User: How does a binder grip a helical surface where alanines, prolines and leucines lie among charged side chains? The target is the uncharacterized protein SCO4036 from Streptomyces coelicolor.

Target sequence: MIRHLVLFKLNDGVGRDEPRVLAGVEAFRALGGQIEDLRFWECAWNISDRPIAYDFAINSAVDDADALKRYLEHPAHQAGVALWREFATWVIADYEF

Starting minibinder: GPELERLREQTILALLAIALAIARRHIENGEPINYERVGLAVRVALRLRENPEEFEEIYYYQQ

In silico complex, binder last:
């Protein structure tokens, strides 16, 4: 299986309670029920106050590389990305397990 | 290409579905519709309709 991890960092001055951020969080929370290839889906706000902490995390899993490509290209995923790019940047890690 | 154009159109529809889902949840909770939040998803959808190159940037960044 492949685990796809994403860590988002809110842009400077962006608050978690802003309408655009709330819409983006809602989109990703709903995503787990919209994409058939997802074998695992979890997303949540960071609770750590350490300086190296990011703000929002996605933990997802798919069967293989073809499933990963279908997930990344899925219109619901693309919609979520289009919302989040307005107020955040992110890093990813993909690994087999 | 035609595949990327199709994906852009489907992504626009997904953004509009997000806007409707937000509004529906307000109604279900007995709350007034928060048009500012709904409007954010609609504005992003319209921007992707008018700017195919922006959608291509989103798609390519994930490759």
């Amino acid at each position: 299986m492949i685990r796809h991890l994403v860590l988002f960092k809110l842009n400077d001055g962006v608050g978690r309670d802003e309408p655009r951020v709330l819409a983006g969080v809602e989109a990703f929370r709903a995503l787990g029920g919209q994409i058939e290839d997802l074998r695992f889906w979890e997303c949540a706000w960071n609770i750590s106050d350490r300086p190296i902490a990011y703000d929002f995390a996605i933990n997802s899993a798919v069967d293989d590389a073809d499933a990963l490509k279908r997930y990344l290209e899925h219109p619901a995923h693309q919609a979520g990305v289009a919302l989040w790019r307005e107020f955040a940047t992110w890093v990813i890690a993909d690994y087999e397990f | 290409g035609p595949e990327l154009e199709r994906l852009r159109e489907q992504t626009i529809l997904a953004l509009l579905a997000i806007a409707l889902a937000i509004a529906r949840r307000h109604i279900e909770n007995g709350e007034p519709i928060n048009y500012e939040r709904v409007g954010l998803a609609v504005r992003v959808a319209l921007r992707l309709r008018e700017n195919p190159e922006e959608f291509e940037e989103i798609y390519y960044y994930q490759q």

Reply: It has to cover nonpolar surface without stranding polar groups away from water or a partner. This 63-residue binder meets the site with three helices. All structures here are models, so every effect on binding is a prediction, not a measurement.

User: What does E54Y do in the binder's third helix?

Reply: It is predicted to stabilize the complex and is carried forward. The glutamate forms a salt bridge with target R85 but sits near the like charge of target E86. Tyrosine rests against that arginine and hydrogen-bonds to the target glutamate, plausibly replacing repulsion with attraction.

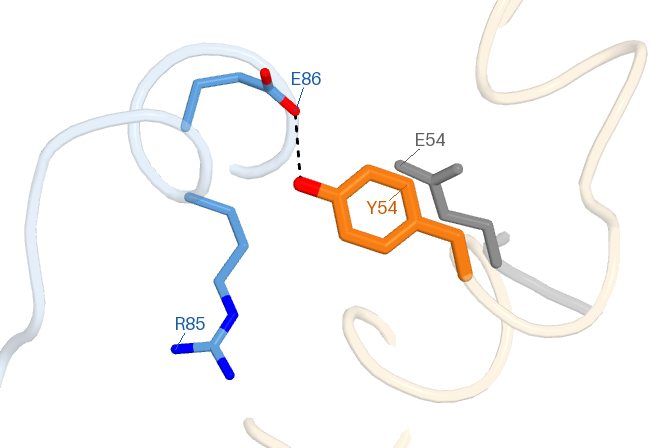
E54Y, with the old side chain in gray, the new one in orange, and target R85 and E86 in blue. Throughout, dashed lines are the polar contacts of just the one model drawn; the description keeps to bonds found in a majority of the models.

User: What about P2S/I58E/Q62Y?

Reply: Predicted affinity is about the same, so the best design so far stands. Binder position 2 has no lasting target contact either way. Glutamate at 58 adds a salt bridge to target R85 and a hydrogen bond to the backbone of target A82, while tyrosine at 62 trades target Q78 and V81 for R85 and W90. Gains and losses may cancel.

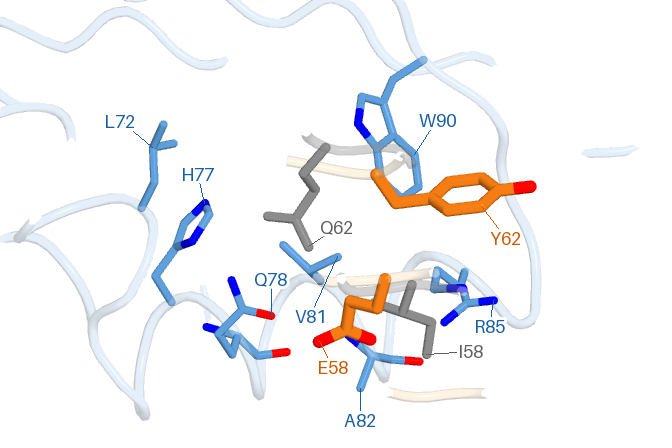
I58E and Q62Y near target Q78, V81, A82, R85 and W90.

User: And T11V/I18T, in the first helix?

Reply: This candidate comes out behind in the prediction. Valine at 11 keeps threonine's contacts with target Q78 and A79 and adds P75, while threonine at 18 only grazes target L83, which isoleucine lies against. Losing either the hydroxyl at 11 or the nonpolar bulk at 18 could be responsible.

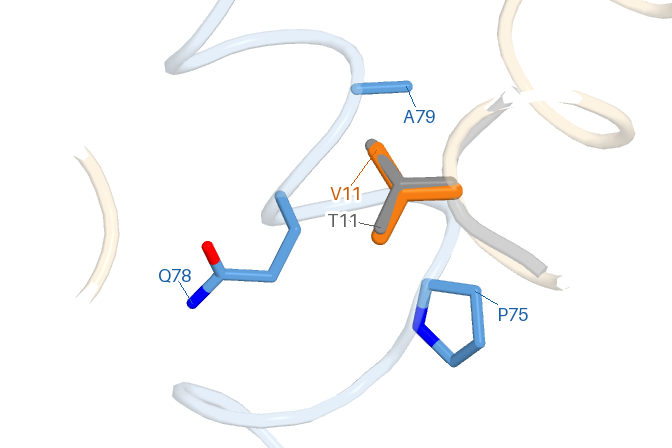
T11V beside target P75, Q78 and A79.

User: How does A21R/R37A/V38A fare?

Reply: Predicted binding is stronger, and all three substitutions are kept. Binder R21, in the first helix, forms a salt bridge with target E26, where alanine had no steady contact. In the second helix, position 37 gives up its own bridge to target E26 and its contacts with L22 and A23, touching target P19 instead. Position 38 stays off the target. The first helix may present the charge better, but no substitution is isolated.

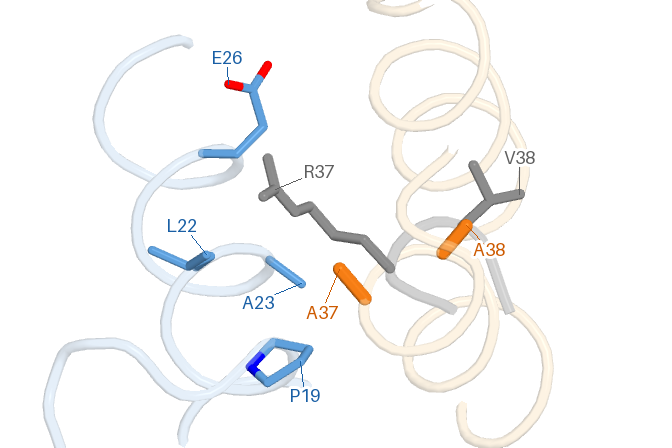
R37A and V38A with target P19, L22, A23 and E26.

User: What happens with L15N, in the first helix?

Reply: It is predicted to destabilize the complex severely. Leucine covers target A79 and L83, whereas asparagine reaches only the alanine. An amide on this nonpolar patch probably sheds water without finding hydrogen bonds in return.

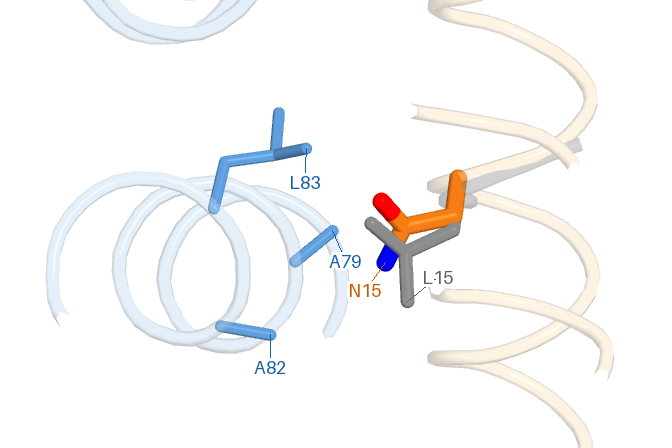
L15N facing target A79, A82 and L83.

User: What of R25Y/F55Q/Y61R?

Reply: Predicted affinity is far lower. Binder position 25 loses its salt bridge with target E26, and position 61 loses its aromatic contact with target W90, with neither replacement finding a steady partner. Glutamine at 55 hydrogen-bonds to target Q78, which phenylalanine only brushes. The lost interactions are likely causes, though their shares are unknown.

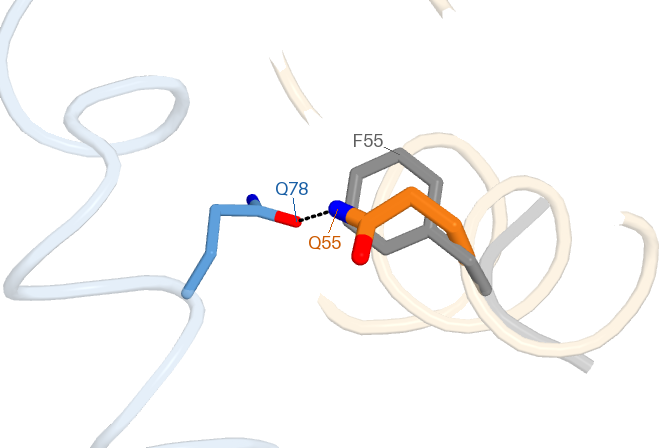
F55Q next to target Q78.

User: How about L15V?

Reply: Predicted binding is essentially unchanged, and leucine stays. Like asparagine, valine keeps target A79 and loses L83. That suggests the asparagine penalty comes mainly from polarity, since a shorter nonpolar side chain is tolerated.

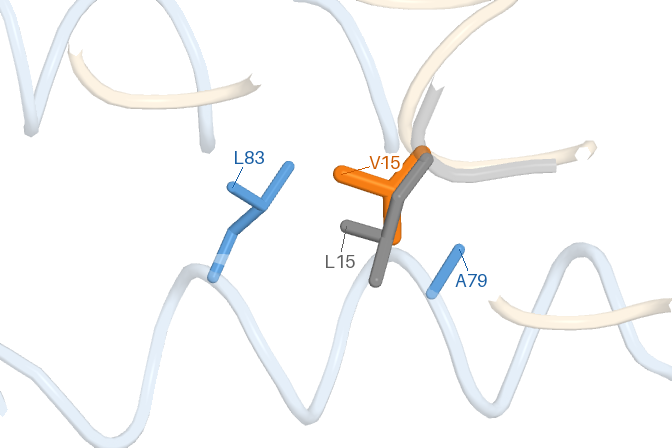
L15V with target A79 and L83.

User: And T11V/Q62Y together?

Reply: Predicted binding is weaker. Valine again adds target P75. Tyrosine lies against target V81, R85 and W90 but gives up glutamine's hydrogen bonds to target H77 and Q78. Extra surface contact seems a poor exchange for the original polar groups, although either substitution could carry the cost.

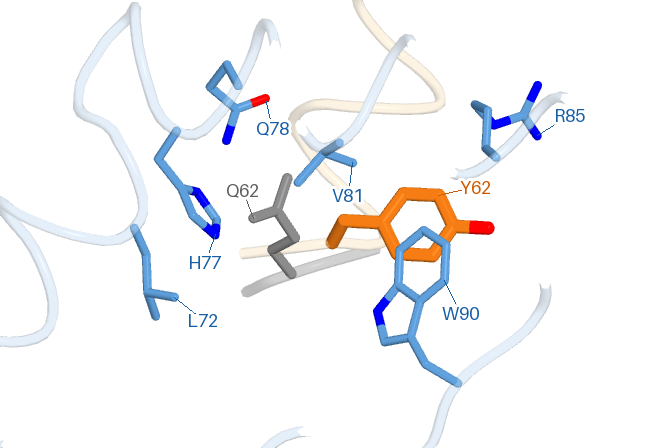
Q62Y among target H77, Q78, V81, R85 and W90.

User: What does N34D do in the binder's loop?

Reply: It comes out about level in the prediction and is not kept. Asparagine skims target P19 and L22, while aspartate settles against the proline. Binder Y54 also switches its hydrogen bond from target E86 to R85, with no evident net benefit.

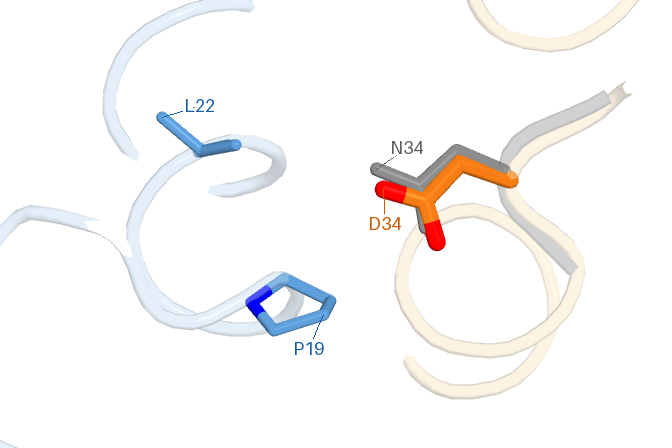
N34D near target P19 and L22.

User: What about A37V, in the second helix?

Reply: Predicted affinity is higher, making this the best design so far. Alanine touches only target P19, whereas valine also reaches target L22 and A23. Its branched side chain probably fills out this nonpolar patch, recovering contacts the original arginine made.

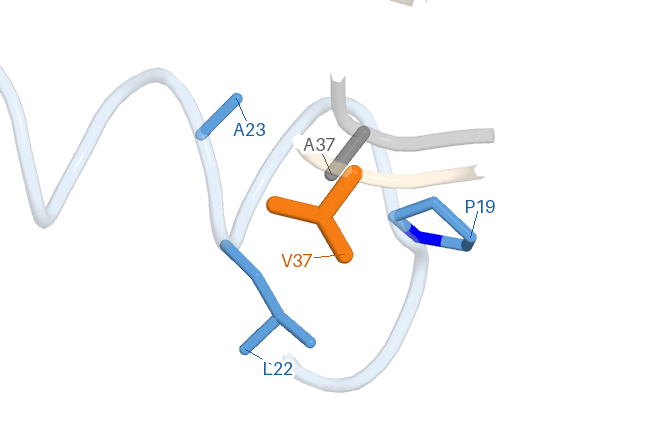
A37V against target P19, L22 and A23.

User: How does F55H/Y59L do in the third helix?

Reply: It comes out far behind in the prediction. Histidine gains a hydrogen bond to target Q78, while binder Q62 loses its own to that residue. Leucine still touches target E73 but cannot make tyrosine's hydrogen bond to it. The missing hydroxyl may matter, and so may replacing phenylalanine with a polar residue, a feature shared with R25Y/F55Q/Y61R.

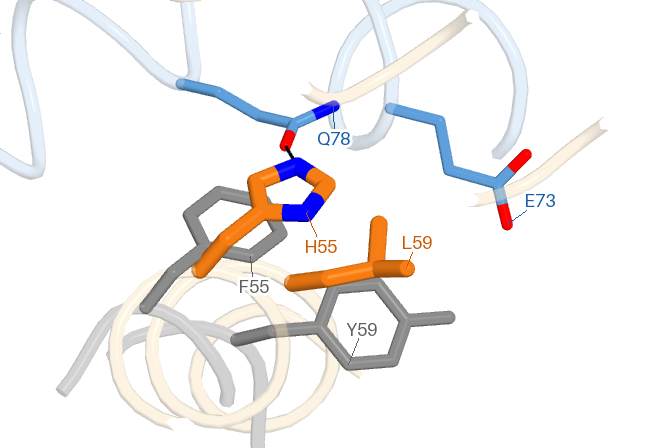
Y59L and F55H with target E73 and Q78.

User: And T11N/V37L?

Reply: Predicted binding is much weaker. Asparagine hydrogen-bonds to target Q78 but loses threonine's snug fit against target Q78 and A79, and binder L7 comes away from target P75 and Q78. Leucine at 37 meets the same residues as valine. The contacts point toward position 11, though leucine's bulk could also contribute.

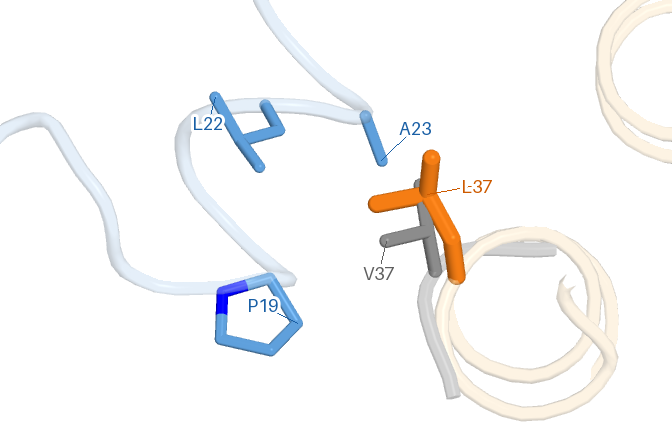
V37L beside target P19, L22 and A23.

User: What does Q62P do near the binder's end?

Reply: It is predicted to destabilize the complex. Glutamine's hydrogen bond to target Q78 and contact with target V81 vanish, leaving proline only glancing off target W90. Proline also lacks a backbone amide hydrogen and may disturb the end of the helix.

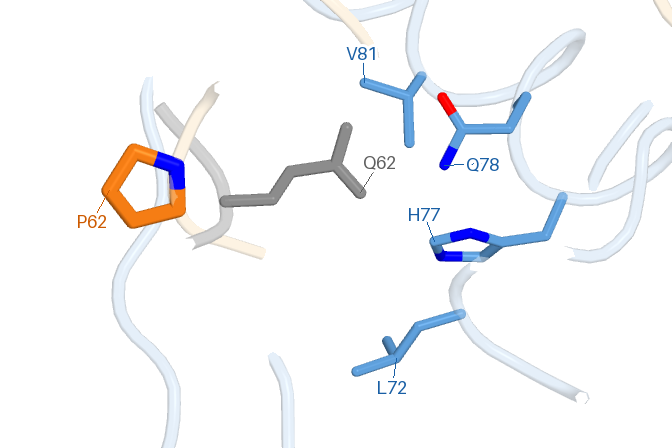
Q62P near target L72, H77, Q78 and V81.

User: How about L7K, in the first helix?

Reply: Predicted affinity is lower. Leucine leans on target P75 and Q78, while lysine hardly reaches target E73 and forms no salt bridge. Nonpolar contact is apparently lost with little in return.

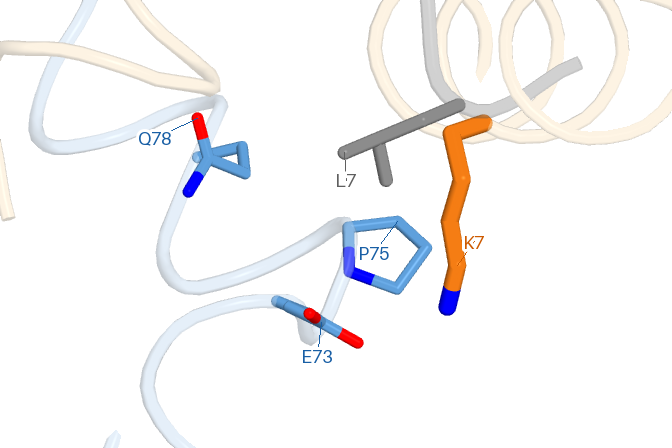
L7K with target E73, P75 and Q78.

User: What happens with V37A/L40S, in the second helix?

Reply: This candidate comes out slightly ahead in the prediction, and both substitutions are kept. Alanine surrenders target L22 and A23. At 40, leucine touches target P19 and R20, whereas serine stays against the arginine and hydrogen-bonds to its backbone. Since valine beat alanine earlier, serine plausibly offsets that loss, but it is never tried alone.

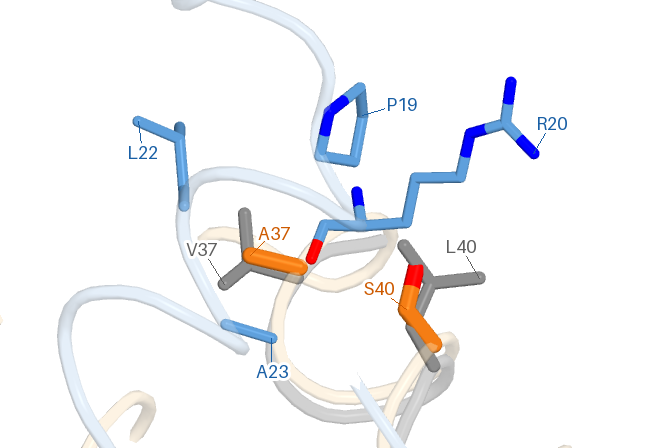
L40S and V37A by target P19, R20, L22 and A23.

User: What about T11I?

Reply: Predicted binding is weaker. Isoleucine adds target P75 to threonine's contacts, but binder L7 loses that same proline. With this substitution isolated, threonine's small size and hydroxyl together appear to suit the spot, consistent with the valine and asparagine candidates. The contacts do not explain the hydroxyl's role.

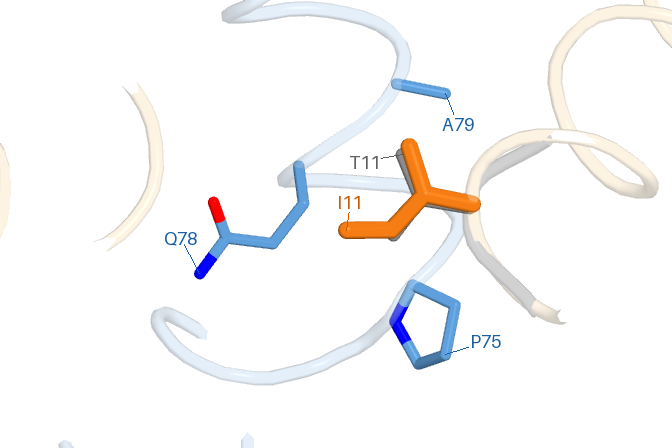
T11I alongside target P75, Q78 and A79.

User: And E57W, in the third helix?

Reply: Predicted affinity hardly moves, so glutamate stays. Tryptophan keeps contact with target R85 but forfeits the salt bridge, while binder Q62 gains a hydrogen bond to that arginine. These changes may roughly balance.

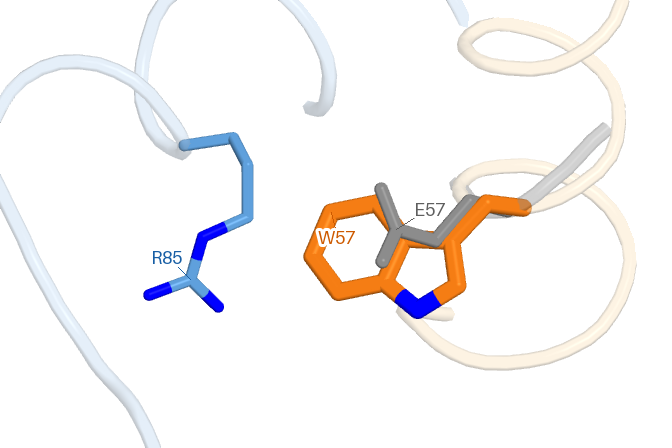
E57W next to target R85.

User: Which design is best overall?

Reply: The one carrying A21R/R37A/V38A/L40S/E54Y, whose predicted binding is far stronger than the starting design's, with a confidently modelled interface.

Final sequence: GPELERLREQTILALLAIALRIARRHIENGEPINYEAAGSAVRVALRLRENPEYFEEIYYYQQ

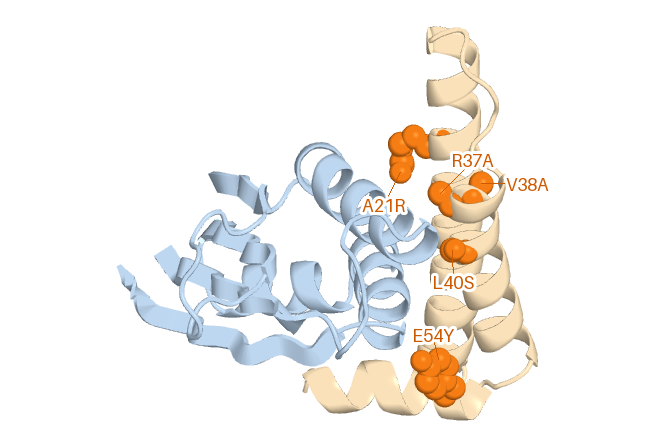
The whole final complex, with the target pale blue, the binder pale orange, and side chains that differ from the start as orange spheres.

User: What does this target want from a binder?

Reply: The predictions favor a nonpolar center. Binder L7 covers target P75, binder L15 and I18 cover the patch around target A79 and L83, and binder V44 and I58 meet target A82. Valine is tolerated at 15, while threonine is preferred at 11.

Around that center, they favor matched polar partners: binder R21 and R25 for target E26, tyrosine at 54 for target R85 and E86, and glutamine at 62 for target Q78. Keeping binder F55, Y59 and Y61 also looks favorable, though that evidence comes from combined substitutions. Near target P19 and R20, valine at 37 does well with leucine at 40, and alanine with serine does slightly better.

They disfavor asparagine at binder position 15, lysine at 7, isoleucine at 11 and proline at 62. They also caution against chasing a new hydrogen bond to target Q78 at the expense of established contacts, since every candidate that adds one has far lower predicted affinity.